# Minibinder substitutions against a STAS-domain protein

A loop asparagine, a polar side chain set close to a phenylalanine and a leucine, distinguishes this site on a putative NTP-binding STAS-domain protein from Chromatiaceae. The binder is a 93-residue helical minibinder, and each candidate is built on the current lead and compared with it. Every structure, gain, loss and tie described here is computed rather than measured.

Target sequence: MNPSPLTPCGPGRWCLSGALDFSTVTGLASEAGTLFRDQAALGLAHMEIDLSDLDASNSAGLALLLEWVEMARERGIRLTYRQLPDSLSRIATFSNLQSILPLEEINRVSNDL

Starting binder: SDRERREDAQDLAALQLLLGINLEYGQEFLRRLAERPPGEDPFAIVEESSRAFYRAWEEESRGVPIPERSKRLLREVQEKLVDGFRAAARAAL

Here is the predicted structure of the unmutated complex.
């Protein structure tokens, strides 16, 4: 039995590790779908996924992260990502997709409320 | 289940295809915008590039299985690229 690359690592937080490539992304999509359904059944409205342990990734990884946002949204879960790797951030920026990758906002100095 | 895995794979394959088309047509749009003659309306370039992009998606996705659940996300990703074209054209004025 292989350990899951998506594991709990704090209240409302899961950590994603390993490589995202063609051999891994389909299984991850299925595992996350089950996770989102289970958490929604418990009434969870927000999930955070930490990407700091993620190996280098490519467009397959970006595709997975976008699909997870949609899967979570369908179940009423607001999904956010922490520590998006630079390689994925550059791909997302080039495609103008940064506004639909829900990144955790940190280090804000202004009070915009 | 095997059906759920197949639909997950189809979602990912469709999105990967779209992202590839996004990159190709985004690069061509930026080249055209940068090389535009003086007096050419940058929003005409937006319109031409957007039409070419949507045609390419329609042609390349023909026969590709796209689960119904994917269609909203795929449409949103497409619209974001075209929004980026408009933003770049505004900045070029």
């Amino acid at each position: 039995m292989n350990p899951s690359p998506l594991t709990p690592c704090g209240p409302g937080r899961w950590c994603l590790s390993g490589a995202l490539d063609f051999s891994t992304v389909t299984g991850l999509a299925s595992e996350a779908g089950t996770l989102f359904r289970d958490q929604a059944a418990l009434g969870l409205a927000h999930m955070e996924i930490d990407l700091s342990d993620l190996d280098a990734s490519n467009s397959a990884g970006l595709a997975l992260l976008l699909e997870w946002v949609e899967m979570a949204r369908e179940r009423g879960i607001r999904l956010t990502y922490r520590q998006l790797p630079d390689s994925l951030s550059r791909i997302a920026t080039f495609s103008n997709l940064q506004s639909i990758l829900p990144l955790e906002e940190i280090n804000r100095v202004s009070n915009d409320l | 289940s095997d059906r759920e895995r197949r639909e997950d794979a189809q979602d990912l394959a469709a999105l990967q295809l779209l992202l590839g088309i996004n990159l190709e047509y985004g690069q061509e749009f930026l080249r055209r915008l940068a090389e535009r003659p003086p007096g050419e309306d940058p929003f005409a370039i937006v319109e031409e590039s957007s039409r070419a992009f949507y045609r390419a998606w329609e042609e390349e996705s023909r026969g590709v299985p796209i689960p119904e659940r994917s269609k909203r996300l795929l449409r949103e990703v497409q619209e974001k690229l075209v929004d980026g074209f408009r933003a770049a054209a505004r900045a070029a004025l």

## Helix 1 and the target's phenylalanines

Q to R at position 27 of the binder is evaluated for its effect on binding, and the predicted call is neutral. The starting design cannot be placed reliably on the target. In the candidate, R27 on helix 1 rests against target F94, but the starting design remains the current lead.

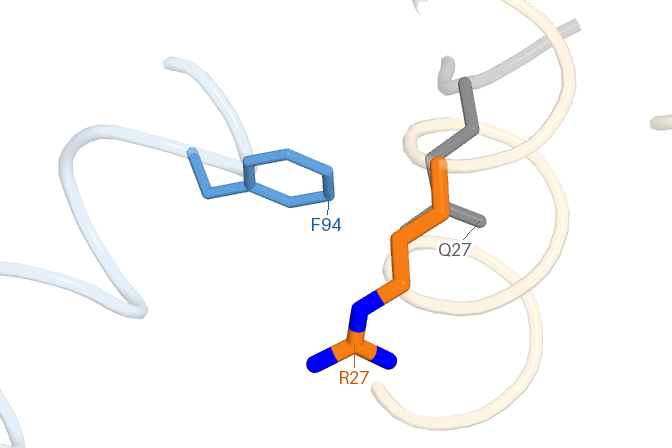
Q to R at position 27 near target F94, with the old side chain gray, the new one orange and the target blue. Each close-up shows one of several predicted models, with close polar atoms joined by dashes; the text goes by what most predictions agree on, which may be fewer bonds.

The candidate with Q to I at position 16 is predicted to bind tighter than the current lead. Where Q16 has no dependable placement, I16 settles against target F22 and A60. A branched hydrocarbon probably suits these nonpolar neighbors better than an amide does. I16 is carried forward.

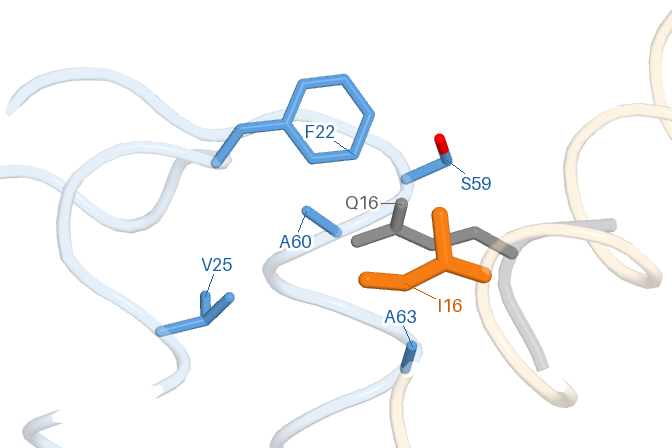
Q to I at position 16, with target F22, V25, A60 and A63.

## Helix 3 and the target's N96 loop

For K to D at position 80 with D to E at position 83, predicted binding moves sharply downward. In the current lead, K80 makes a backbone hydrogen bond with target N96, lies against L97 and hydrogen-bonds to S99, while binder D83 only grazes N96. The candidate has no reliable pose and is dropped. Losing the lysine is a plausible cause, but the two substitutions are not tested separately.

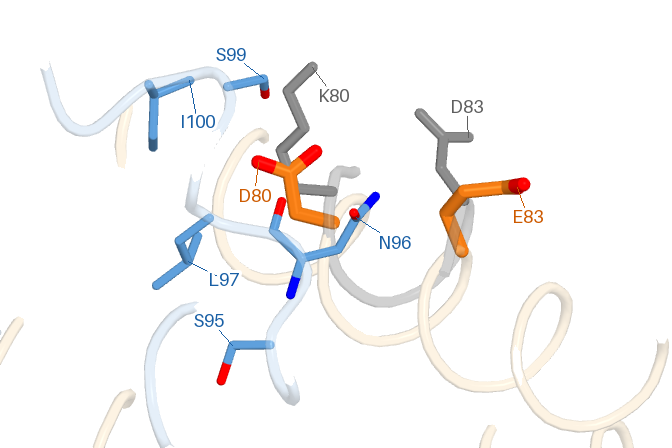
K to D at position 80 and D to E at position 83, with target N96, L97 and S99.

## Helix 1 and the surface around target A63

With L to Y at position 12, the binder's hold is expected to loosen. L12 nestles among target V25, T26, A63 and L64, whereas the tyrosine candidate cannot be placed with confidence. The larger, hydroxyl-bearing ring may fit this mostly nonpolar patch poorly.

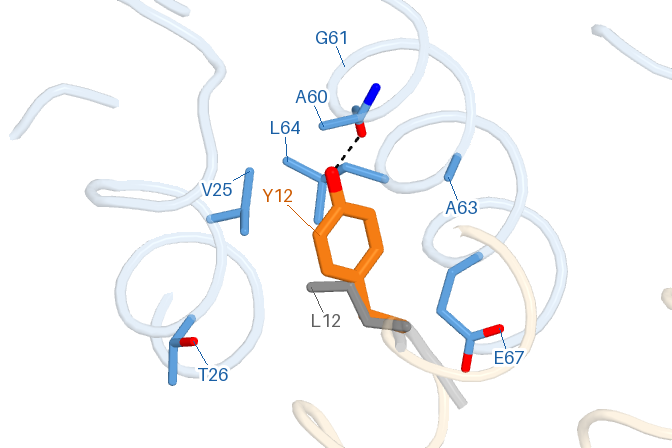
L to Y at position 12, with target V25, T26, A63 and L64.

Carrying L to E at position 12, the binder is predicted to engage the target far less readily. The same leucine contacts again give way to an uncertain pose. Burying a carboxylate here is likely costly, and both results suggest a preference for a moderately sized hydrocarbon. L12 stays.

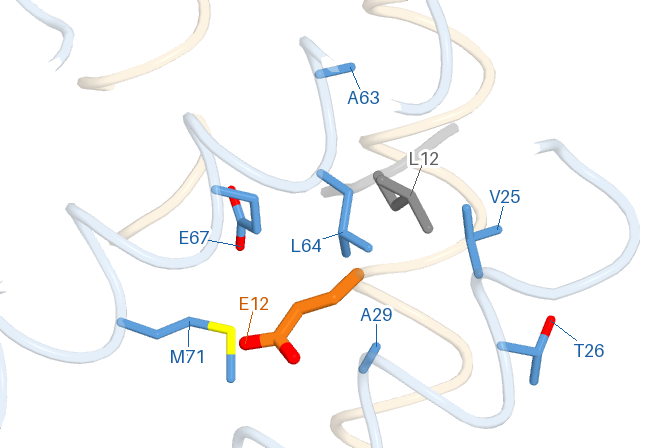
L to E at position 12, with target V25, A63, L64 and E67.

Once L to D at position 15 is introduced, the design becomes a much weaker predicted binder. L15 covers target A63 and L66, and the candidate has no settled pose. A short, charged aspartate is presumably a poor partner for those side chains, and L15 is retained.

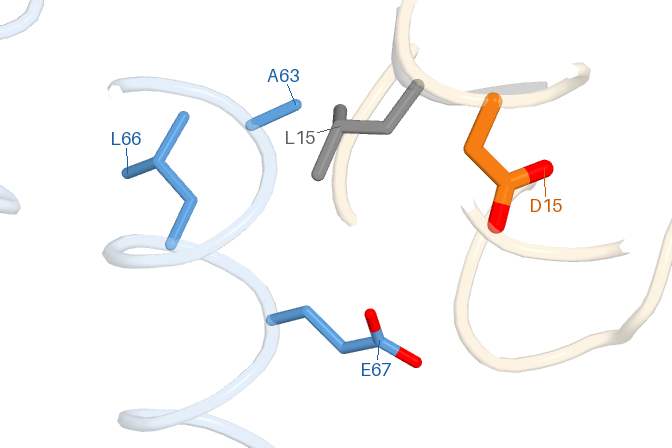
L to D at position 15, overlaid on the earlier design's pose, with target A63, L66 and E67.

## Polar contacts at target E67, N96 and R37

D to T at position 11 and A to K at position 87 are evaluated together, and the predicted effect on binding is strongly favorable. D11 holds a negative charge beside target E67, whereas T11 keeps the contact without the charge. On helix 3, A87 has no consistent partner, but K87 lies against target N96 and hydrogen-bonds to it.

Elsewhere, binder D8 meets target M71, binder N22 hydrogen-bonds to target S95, and binder R69 forms a salt bridge with target E74. Reduced repulsion and new polar contacts may both contribute, although neither substitution can be credited alone. Both enter the current lead.

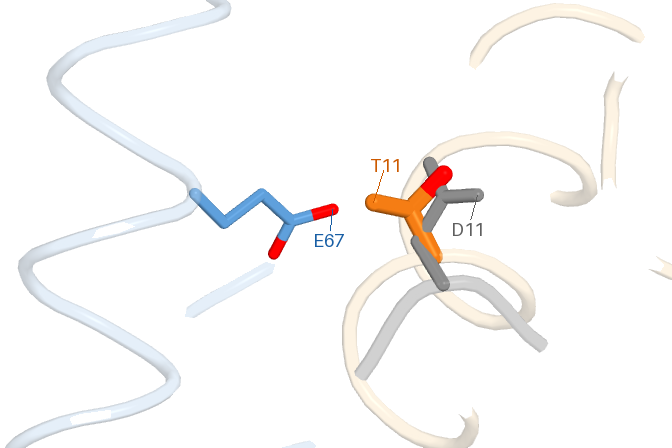
D to T at position 11, with target E67.

The candidate with E to N at position 4 and the current lead are predicted to bind about equally. The salt bridge from E4 to target R37 dwindles to a glancing contact, which suggests that this charge pair contributes little. E4 is kept.

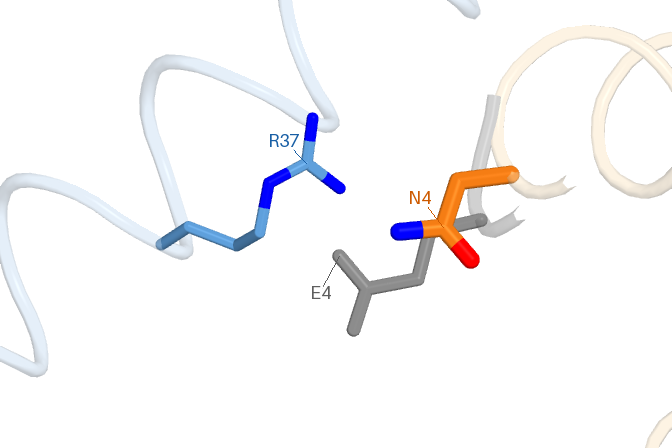
E to N at position 4, with target R37.

For G to Y at position 84, predicted binding falls steeply. G84 scarcely reaches target N96, while in the candidate both Y84 and K80 press against it. However, binder N22 and L81 lose their contacts with target S95, and binder K80 leaves target I100. The bulky ring may wedge the surfaces apart near the loop, and glycine stays.

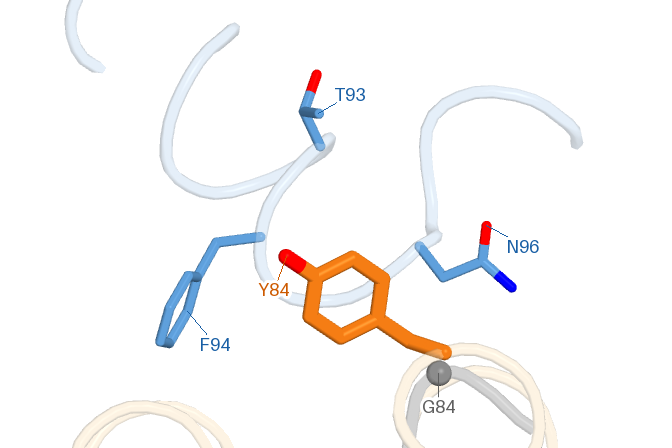
G to Y at position 84, with target T93, F94 and N96.

## The nonpolar face of helix 1 and the charged rim

With E to D at position 4 and L to E at position 19, the binder's hold is expected to loosen greatly. D4 loses the salt bridge to target R37. L19 spans target S59, L62 and A63, whereas E19 keeps only S59 and adds a hydrogen bond to S95. Binder E76 also parts from target I100. Because asparagine is tolerated at position 4, the charge at position 19 is the likelier cause, though it is not isolated. Neither substitution is kept.

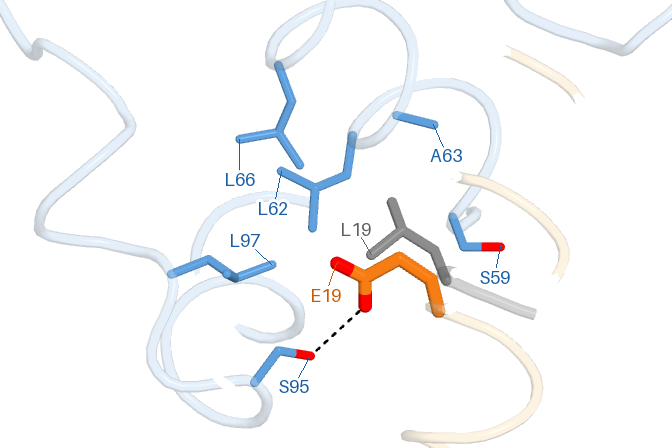
L to E at position 19, with target S59, L62, A63 and S95.

Bearing I to W at position 16 and R to H at position 69, the binder is predicted to bind less readily. W16 touches target F22 and A60, as I16 does, while H69 on helix 3 replaces the salt bridge to target E74 with a hydrogen bond. Extra bulk or weaker charge pairing could be responsible, and the current lead stands.

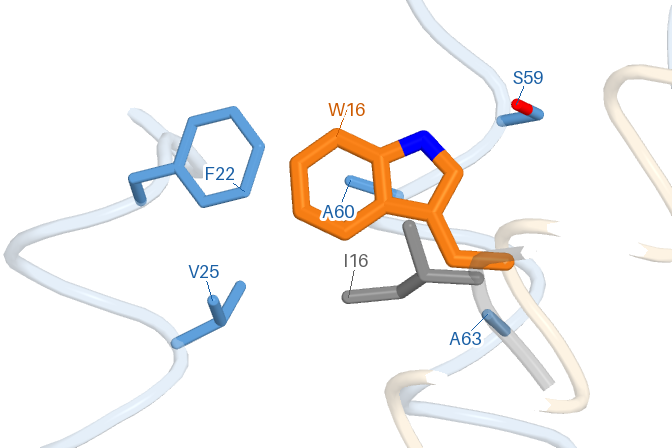
I to W at position 16, with target F22, V25 and A60.

Once L to V at position 15 and R to L at position 69 are introduced, the modelled binding is weaker. L15 contacts target A63 and E67 in the current lead, but the shorter V15 reaches only A63. L69 merely brushes target E74, with no salt bridge, and binder K87 no longer rests on target N96. Either substitution may account for the decline, and both are dropped.

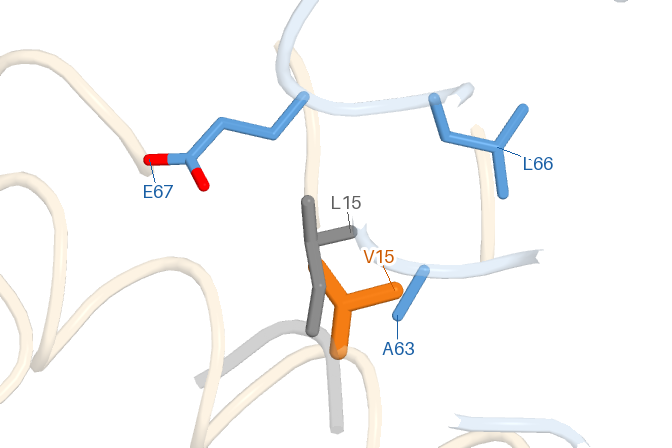
L to V at position 15, with target A63, L66 and E67.

## Around target E67 and I100

T to Y at position 11 is evaluated, and the predicted call is strongly unfavorable. T11 sits against target E67, whereas Y11 contacts E70 instead. The ring may be too large for the space that threonine occupies, although this shift does not explain the size of the loss. T11 stays.

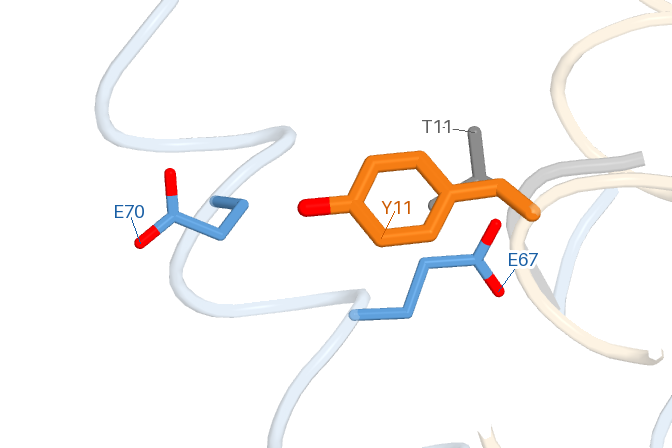
T to Y at position 11, with target E67 and E70.

Against the current lead, the candidate with D to R at position 8 and Q to Y at position 27 is predicted to bind more weakly. R8 retains the contact with target M71, but exchanges one like-charge neighbor, E67, for another, R75. Y27 only skims target F94, against which Q27 rests. The effects cannot be separated, and neither substitution is carried forward.

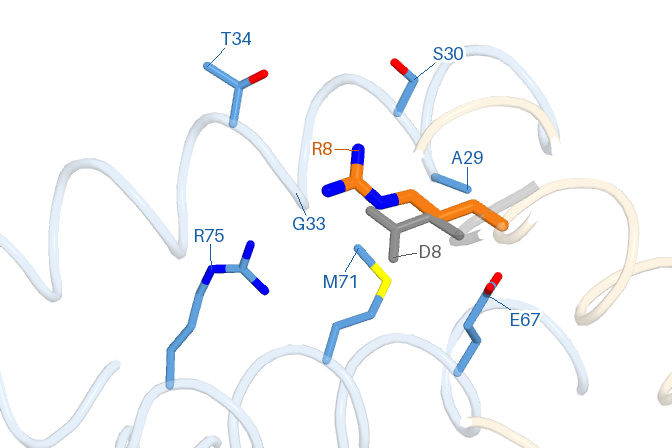
D to R at position 8, with target E67, M71 and R75.

With K to A at position 80, the binder's hold is expected to stay about the same. A80 keeps the backbone hydrogen bond with target N96 and the contact with I100, although both it and binder V77 lose target L97. Binder E76 trades target I100 for a salt bridge with R73, which may compensate. The lysine side chain appears dispensable, but the current lead is unchanged.

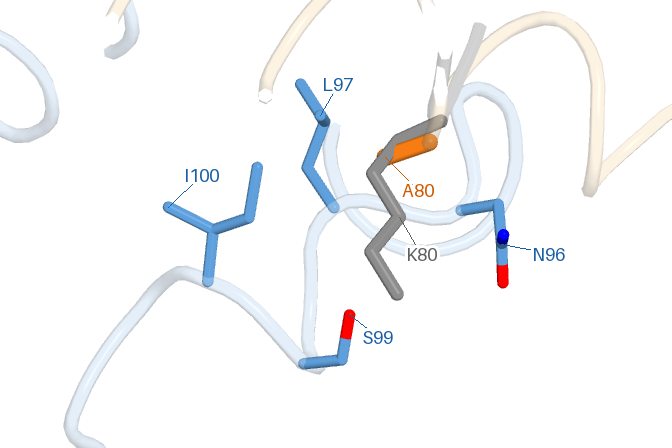
K to A at position 80, with target N96, L97 and I100.

With D to I at position 8, the binder is predicted to bind the target more readily. D8 touches target M71 and lies near the like charge of E67, whereas I8 rests on target A29. Binder R69 gains a salt bridge to E67, binder L12 shifts from target L64 to E67, and binder L15 loses its E67 contact. An uncharged side chain plausibly avoids the repulsion that both aspartate and arginine meet here. I8 is kept.

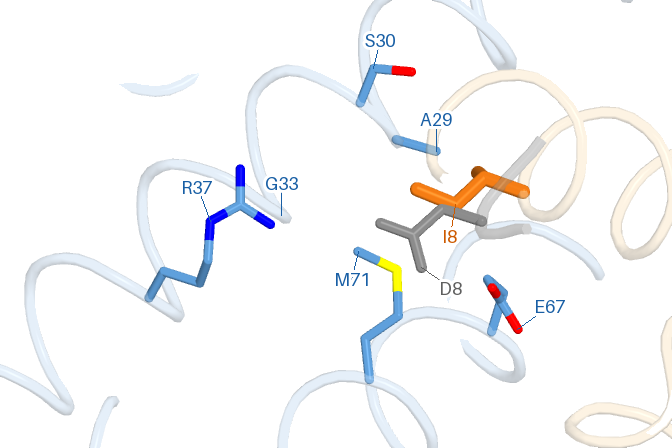
D to I at position 8, with target A29, E67 and M71.

## The whole interface

The best design carries I8, T11, I16 and K87. It is predicted to bind far better than the starting design, and its interface is modelled with confidence.

Final binder: SDRERREIAQTLAALILLLGINLEYGQEFLRRLAERPPGEDPFAIVEESSRAFYRAWEEESRGVPIPERSKRLLREVQEKLVDGFRKAARAAL

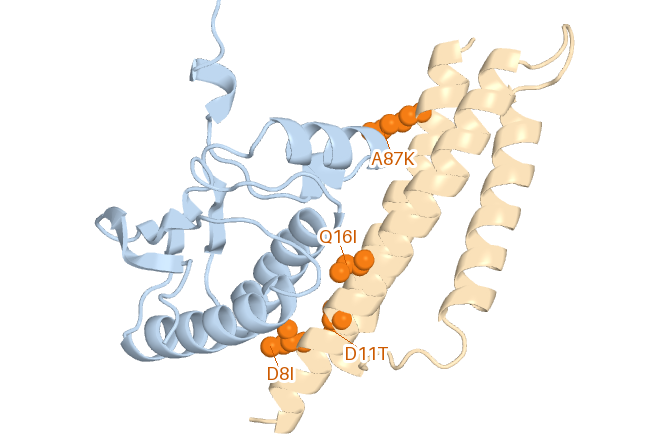
The final complex, with the target pale blue, the binder pale orange and the side chains that differ from the start as orange spheres.

The predictions favor an aliphatic stripe on binder helix 1, with I8, L12, L15, I16 and L19 covering target F22, V25, A29, A60, L62 and A63. Further along, binder L23, Q27 and L30 meet target F94. Position 11, beside target E67, does best with a small, uncharged residue.

On helix 3, the favored design pairs R69 with target E67 and E74, sets V77 and L81 against target L97, and hydrogen-bonds to target N96 through K87 and a backbone contact at position 80. That position accepts lysine or alanine, while position 84 favors glycine over a bulky ring.

The predictions disfavor acids at binder positions 12 and 15, and tyrosine at 11, 12 and 84. Less directly, they also argue against acids at 19 and 80, either charge at 8, and replacing R69.